Side-chain swaps in a nanobody against a plasmid-related protein

The target is a plasmid-related protein from Pseudomonadota: METSATEKWLADKFKSPLLRMADLAEVLYRSEDGLRVSLYRDCELSQRLNAARVKIGRRVYFRIQDVARILDEGVQ

The starting nanobody, numbered straight along its chain, is: QLQLVESGGGLVQAGGSLRLSCTASGSTYDMGWFRQGPGKEREFVAYIFLLSGRTYYADSVKGRFTISRDNAKNTLYLQMNSLKSEDTAVYYCAAISASNPSEFVWGKGTRVTVSS

The predicted pose of the binder on its target:
Amino acid sequence: METSATEKWLADKFKSPLLRMADLAEVLYRSEDGLRVSLYRDCELSQRLNAARVKIGRRVYFRIQDVARILDEGVQ
Amino acid sequence: QLQLVESGGGLVQAGGSLRLSCTASGSTYDMGWFRQGPGKEREFVAYIFLLSGRTYYADSVKGRFTISRDNAKNTLYLQMNSLKSEDTAVYYCAAISASNPSEFVWGKGTRVTVSS
């Protein structure tokens, strides 16, 4: 699968295949706490974001491939 | 439970090369290499997404390190060229398990020491 322009933009901006919670909050124009609260809601956006989520130790990250797909396909 | 076993670490002089290997005991999705230097947090080095095969590198290793995967051997590699003293660290293999895709599974690590 070809890399979308959005995935390339995310990779160039954050220099990582994985976005931290703060990075994703910046992308979504939310506070980090606001994003954290949103992830507990039962809605399409939170379900897709939680499917993109991985942990490294106690830290939570989001795979840029999945985030880019969410952004490209539309979010609520 | 998925297990990862690293090998290939050792002592090497600056400018030299090493190849790290990581063999997985079961099915994996994404895999990557991380490292932890003395007194530092574990940091991203190189990463490969399973389905696309797309690779990513930390800026500090671009052009010098190459990540690759041999699916038949279920083995991840890191070719490290033009090594610098700053590359001295314990290198960890990490993988997303197919059975628990929300967490990384980690190897025990392999030490790389770059002298000079």
């Amino acid at each position: 699968m070809e890399t979308s322009a959005t995935e390339k933009w995310l990779a160039d901006k954050f220099k990582s295949p994985l976005l931290r919670m703060a990075d994703l909050a910046e992308v979504l124009y939310r506070s980090e706490d606001g994003l954290r609260v949103s992830l507990y809601r039962d809605c399409e956006l939170s379900q897709r974001l939680n499917a993109a989520r991985v942990k490294i130790g106690r830290r939570v990250y989001f795979r840029i491939q999945d985030v880019a797909r969410i952004l490209d396909e539309g979010v609520q | 439970q998925l297990q990862l076993v690293e090998s290939g670490g050792g002592l090497v002089q600056a400018g030299g090369s090493l190849r790290l290997s990581c063999t997985a005991s079961g099915s994996t999705y994404d895999m990557g290499w991380f490292r932890q230097g003395p007194g530092k947090e574990r940091e991203f080095v190189a990463y490969i997404f399973l389905l696309s095969g797309r690779t990513y590198y930390a800026d500090s290793v671009k052009g010098r390190f190459t990540i690759s995967r041999d699916n038949a051997k279920n083995t991840l590699y890191l070719q490290m060229n033009s090594l610098k003293s700053e590359d001295t660290a314990v290198y960890y293999c990490a993988a997303i398990s197919a059975s628990n895709p929300s967490e990384f599974v980690w190897g025990k690590g392999t030490r790389v020491t770059v002298s000079s």

All structures and effects on binding here are computed rather than measured, with each outcome reflecting how a prediction model judges the interface.

The first variant, F49Y/Y56H/S102T, comes out behind the starting design in the prediction. It adds a hydroxyl to the binder's ring at position 49, puts a smaller ring at 56 and adds a methyl group at 102. Neither nanobody is placed reliably on the target, so there are no contacts to explain the difference. The starting design remains the current lead.

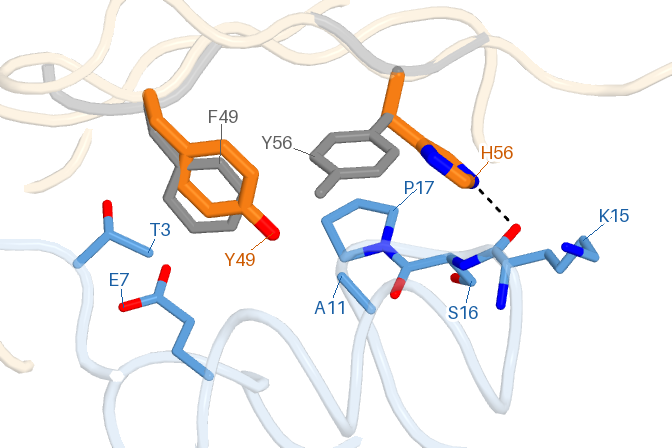
F49Y/Y56H near target Glu7, Ala11 and Pro17, with the old binder laid onto the new pose, old side chains in gray, new ones in orange and target residues in blue. Throughout, dashed lines are the polar contacts of just the one model drawn; a bond that most other predictions lack is treated as absent in the text.

With S102N alone, the modelled interface improves, and this variant becomes the current lead. The nanobody now takes a definite position, in which its Asn102 hydrogen-bonds to the backbone of target Asn50 and Arg53. Asparagine reaches farther than serine and ends in an amide, which probably lets it meet backbone groups that a short hydroxyl cannot easily bridge.

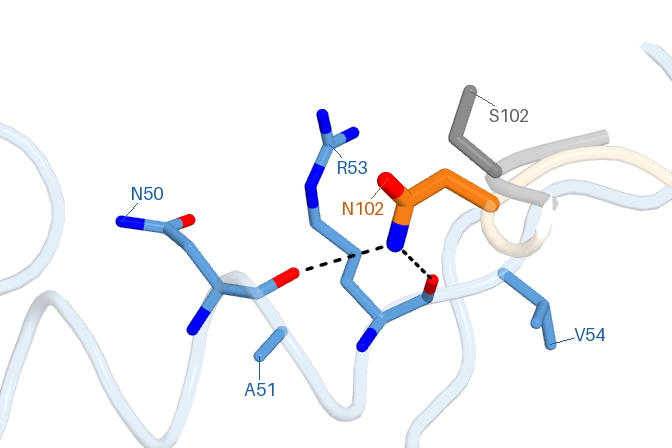
S102N beside target Asn50, Ala51, Arg53 and Val54.

Y56G/N102D sharply decreases predicted affinity. In the current lead, binder Tyr56 hydrogen-bonds to target Glu7 and rests against Ala11, Pro17 and Ile64. Glycine removes that whole side chain, while aspartate puts a negative charge where the binder's amide met the target backbone. The variant has no dependable placement, and this pairing cannot apportion the loss between the swaps.

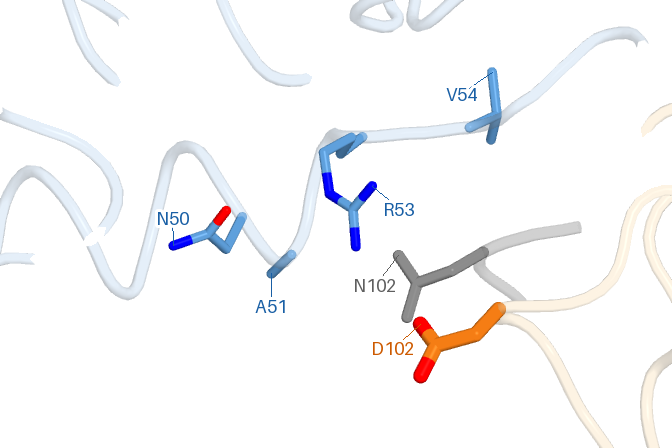
N102D near target Asn50, Ala51, Arg53 and Val54, with the variant laid onto the earlier pose.

Under Y29W/Y47F/I96V, the modelled interface deteriorates badly, and the binding position becomes uncertain. Beforehand, binder Tyr47 lies against target Pro17 and Leu18, binder Ile96 only grazes target Val54 and Arg63, and binder Tyr29 makes no consistent contact. The lost hydroxyl at 47, the shorter side chain at 96 or the extra bulk at 29 could each matter, and the contacts do not single one out.

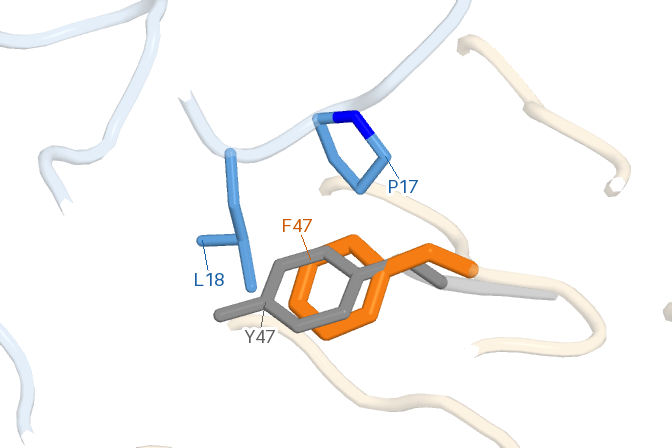
Y47F beside target Pro17 and Leu18.

The single swap F104W comes out far behind in the prediction. Binder Phe104 sits against a hydrophobic patch formed by target Leu18, Val54 and Ile56, whereas the tryptophan version finds no clear fit. Tryptophan is also aromatic, so the likely difficulty is that its larger double ring does not suit the space.

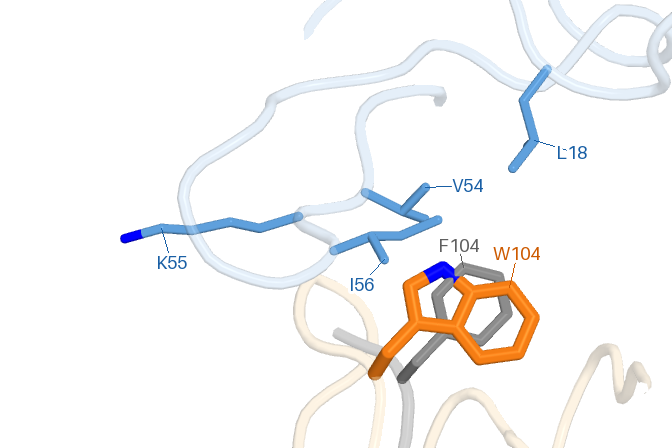
F104W among target Leu18, Val54, Lys55 and Ile56.

Taken by itself, N102D causes a large decrease in predicted affinity. The binder's hydrogen bonds to the backbone of target Asn50 and Arg53 give way to an unsettled complex. Aspartate has almost the same shape as asparagine, which points to chemistry as the cause. Its charged side chain cannot donate a hydrogen bond and would probably be repelled by backbone carbonyl oxygens.

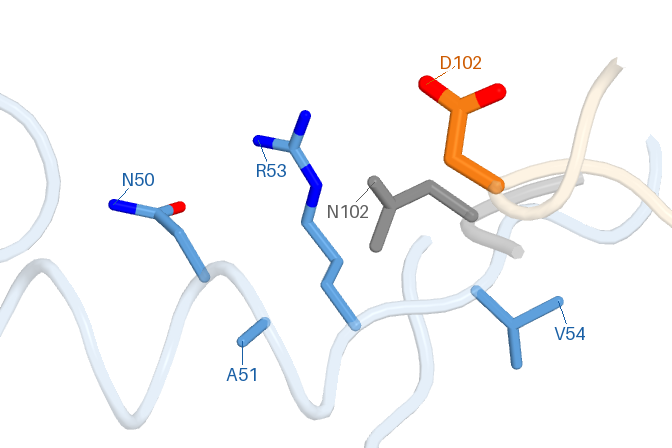
N102D beside target Asn50, Ala51, Arg53 and Val54.

With D30G, the modelled interface deteriorates severely. Binder Asp30 forms a salt bridge with target Arg63, and with glycine there the nanobody has no reliable position. The charge pair looks like an anchor, although glycine may also loosen the loop that carries it.

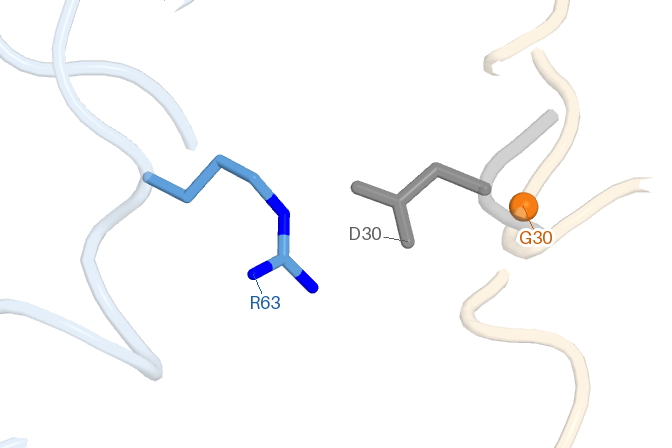
D30G and target Arg63, with the variant laid onto the earlier pose.

L51S/R54N/N102M comes out ahead in the prediction and becomes the current lead. Where binder Leu51 had no lasting partner, Ser51 hydrogen-bonds to target Gln65. Binder Asn54 keeps the contact that arginine made with target Thr3 and adds hydrogen bonds to Thr3 and Glu7. Binder Met102 gives up the amide's hydrogen bonds to lie against target Ala52, Val54 and Arg63, while its backbone bonds to that of target Lys55.

Contacts shift elsewhere too. Binder Asp59 gains a salt bridge with target Lys15, binder Glu41 loses one with target Arg59, and binder Phe34 leaves target Ile56. The small polar side chains at 51 and 54 plausibly suit their polar neighbours, but the gain belongs to the three swaps as a group.

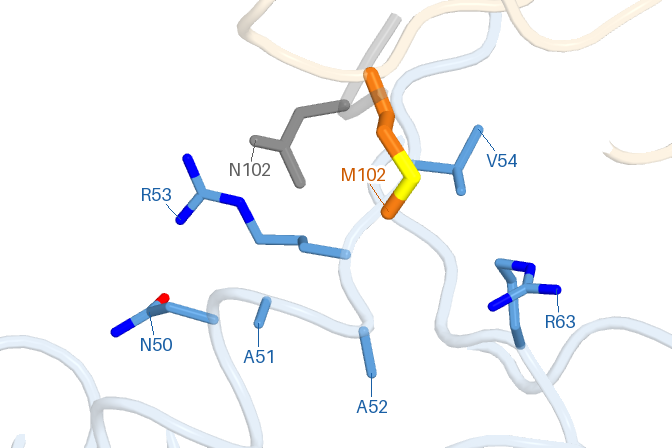
N102M among target Asn50, Ala52, Arg53, Val54 and Arg63.

S52T/N54Q increases predicted affinity, and both swaps are carried forward. Binder Ser52 had a hydrogen bond to target Gln65, while Thr52 only brushes target Met1, Thr3 and Gln65. Binder Gln54 still touches and hydrogen-bonds to target Thr3, but lacks the bond to Glu7. Since hydrogen bonds are lost, the contacts do not explain this gain.

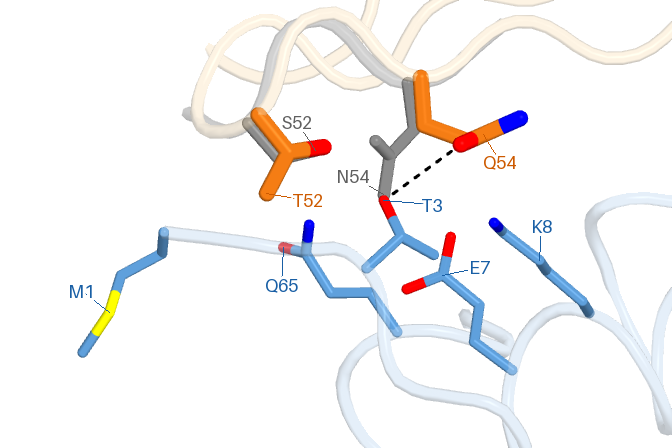
S52T/N54Q near target Met1, Thr3, Glu7 and Gln65.

The variant D30N/M102S falls far behind in the prediction, with no trustworthy placement. Asparagine keeps the shape of binder Asp30 but removes the charge that paired with target Arg63. Serine is probably too short to cover target Ala52, Val54 and Arg63 as methionine did. Either swap could account for the drop.

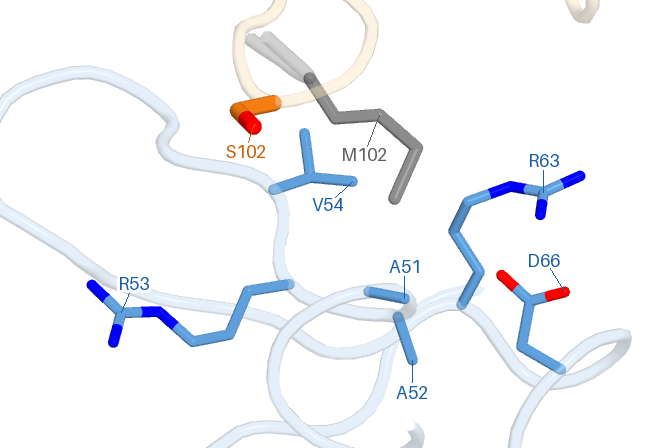
M102S near target Ala52, Val54 and Arg63, with the variant laid onto the earlier pose.

With F49I/S51G/Y56R, predicted affinity decreases steeply and the complex loses its defined arrangement. In the current lead, binder Phe49 nestles among target Pro17, Arg63, Ile64 and Gln65, and binder Ser51 bonds to that same Gln65. Binder Tyr56 bonds to target Glu7 and lies against Glu7, Ala11 and Ile64. Removing both rings and the serine hydroxyl disturbs much of this surface at once, so no single swap can be blamed.

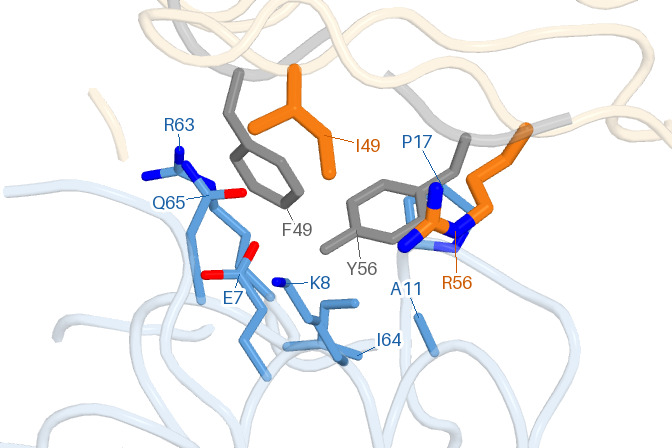
F49I/Y56R among target Glu7, Ala11, Pro17, Arg63, Ile64 and Gln65.

Y47I makes the modelled interface deteriorate greatly. Binder Tyr47 leans on target Pro17 and Leu18, and the isoleucine variant cannot be placed with confidence. Aromatic faces often stack well against proline, but hydrophobic character alone appears insufficient here. The earlier variant containing Y47F also fared poorly, so the hydroxyl may matter as well as the ring.

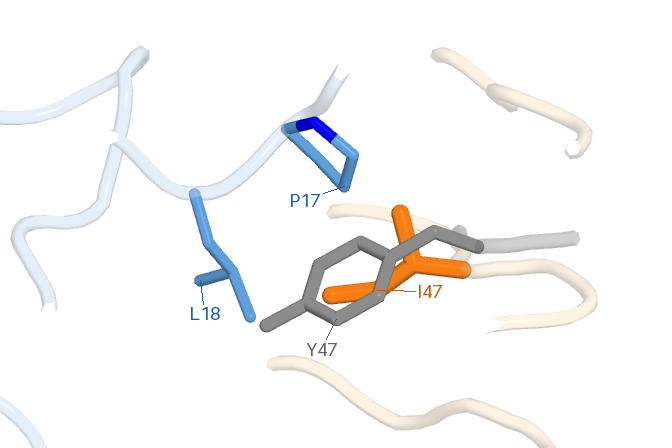
Y47I beside target Pro17 and Leu18.

M102N increases predicted affinity and gives a new current lead. Binder Asn102 trades methionine's contacts with target Ala52, Val54 and Arg63 for hydrogen bonds to the backbone of Asn50 and Arg53, and keeps the backbone bond to Lys55. Binder Phe34 returns to target Ile56, while binder Phe104 loses its own backbone bond to target Lys55. Methionine is tolerated, but a neutral amide seems the closer match to this exposed backbone. That also suggests the earlier gain from L51S/R54N/N102M owed more to its other swaps.

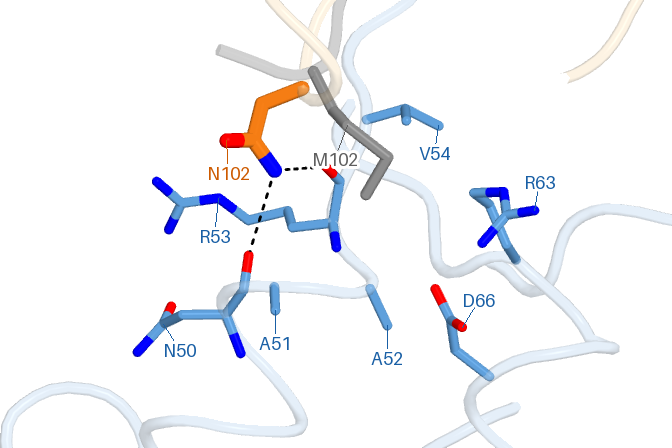
M102N among target Asn50, Ala52, Arg53, Val54 and Arg63.

F49L/N102T lands far behind in the prediction. Binder Leu49 merely skims target Glu7 and Gln65, where phenylalanine fitted against Pro17, Arg63, Ile64 and Gln65. Binder Thr102 makes only glancing contacts in place of asparagine's hydrogen bonds. Binder Asp30 also exchanges its salt bridge with target Arg63 for a hydrogen bond to Gln65, and binder Ser51 loses its bond there. Together, the swaps seem to unsettle their neighbours.

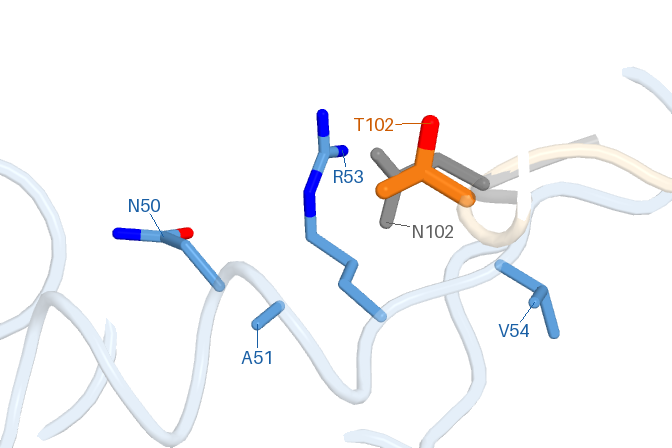
N102T beside target Asn50, Ala51, Arg53 and Val54.

For Y56N, the decrease in predicted affinity is large. Binder Asn56 touches target Pro17, but loses tyrosine's hydrogen bond to Glu7 and its contacts with Ala11 and Ile64. Farther away, binder Tyr47 parts from target Leu18, and binder Ile96 from target Val54 and Arg63. Tyrosine probably suits this site because it combines a broad nonpolar face with a hydroxyl that reaches the glutamate.

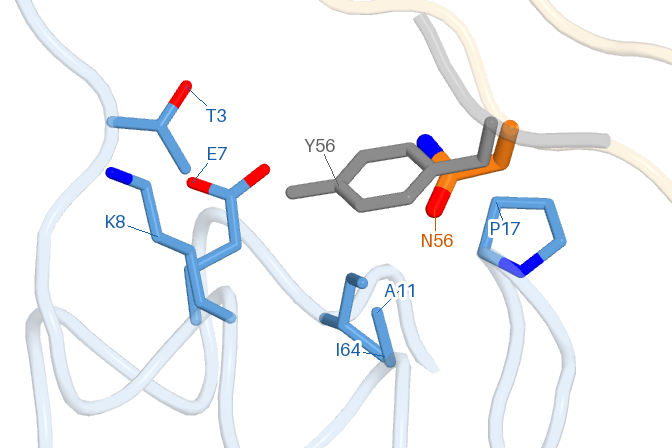
Y56N near target Glu7, Ala11, Pro17 and Ile64.

With N102T/F104Y, the modelled interface deteriorates, and the current lead stands. Binder Tyr104 meets target Leu18, Val54 and Ile56 just as phenylalanine does. Binder Thr102 loses the hydrogen bonds to the target backbone and only lightly touches Arg53, Val54 and Lys55. Binder Tyr47 and Ile96 also slip off target Leu18 and Val54, respectively. The contacts cast suspicion on threonine, though neither swap is isolated here.

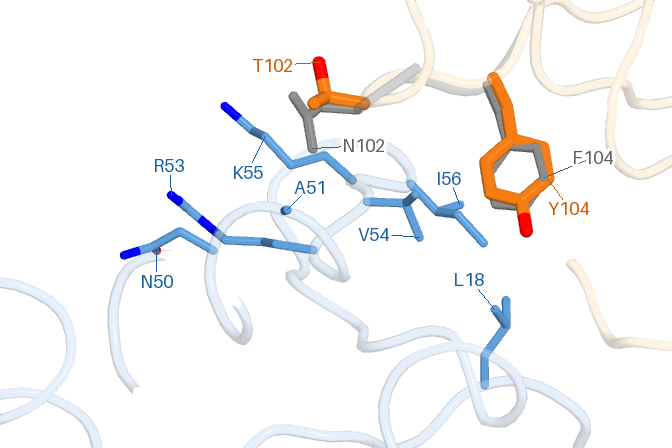
N102T/F104Y among target Leu18, Asn50, Arg53, Val54, Lys55 and Ile56.

D30K/S51K comes out far behind in the prediction. In the current lead, binder Asp30 forms its salt bridge with target Arg63 and binder Ser51 hydrogen-bonds to target Gln65, but with two lysines the nanobody has no settled position. Lysine at 30 would probably repel the arginine, and lysine at 51 adds bulk and more positive charge nearby. The swaps' separate effects are unknown, though the result fits the poor showing of every variant lacking Asp30.

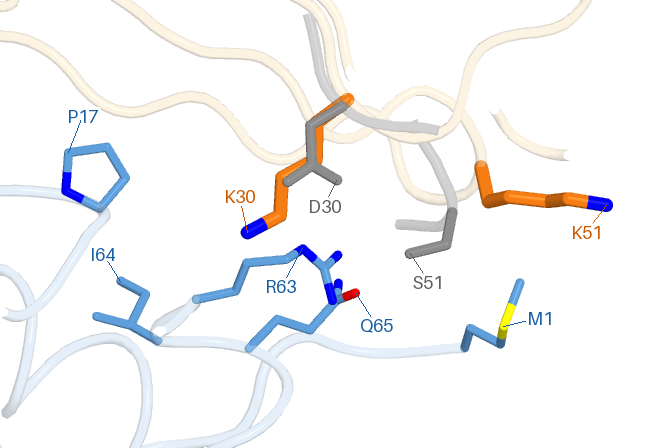
D30K/S51K near target Met1, Pro17, Arg63, Ile64 and Gln65, with the variant laid onto the earlier pose.

The best design overall carries L51S/S52T/R54Q/S102N relative to the start. It comes out far ahead of the starting design in the prediction and has a confidently modelled interface.

Its sequence is: QLQLVESGGGLVQAGGSLRLSCTASGSTYDMGWFRQGPGKEREFVAYIFLSTGQTYYADSVKGRFTISRDNAKNTLYLQMNSLKSEDTAVYYCAAISASNPNEFVWGKGTRVTVSS

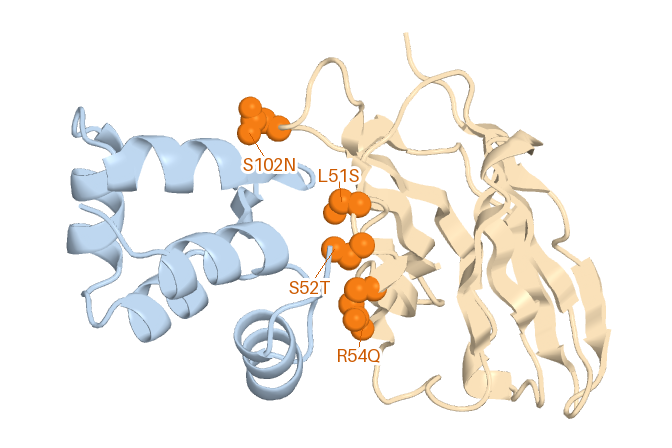
The whole final complex, with the target in pale blue, the binder in pale orange and the side chains that differ from the start as orange spheres.

Against this target, the predictions favor a binder that covers the nonpolar patches with aromatic rings. Binder Tyr47 lies on target Pro17 and Leu18, and binder Phe104 on target Leu18, Val54 and Ile56. Binder Tyr56 covers target Ala11 and Ile64 while bonding to Glu7. Single swaps support all three choices. Binder Phe49, set between target Pro17 and the stretch from Arg63 to Gln65, also looks important, although it is only changed in combination. Binder Phe34, Phe44, Ile96 and Trp106 extend the nonpolar contact.

Among the binder's polar positions, the predictions favor an aspartate at 30 to pair with target Arg63, and a neutral asparagine at 102 to meet the backbone of target Asn50 and Arg53. Uncharged polar residues at binder positions 51, 52 and 54 are favored as a group near target Met1, Thr3 and Gln65, and binder Asp59 pairs with target Lys15. The modelled results argue against a negative charge at 102, a tryptophan at 104, replacing the tyrosines at 47 and 56 with smaller side chains, and removing or reversing the negative charge at 30.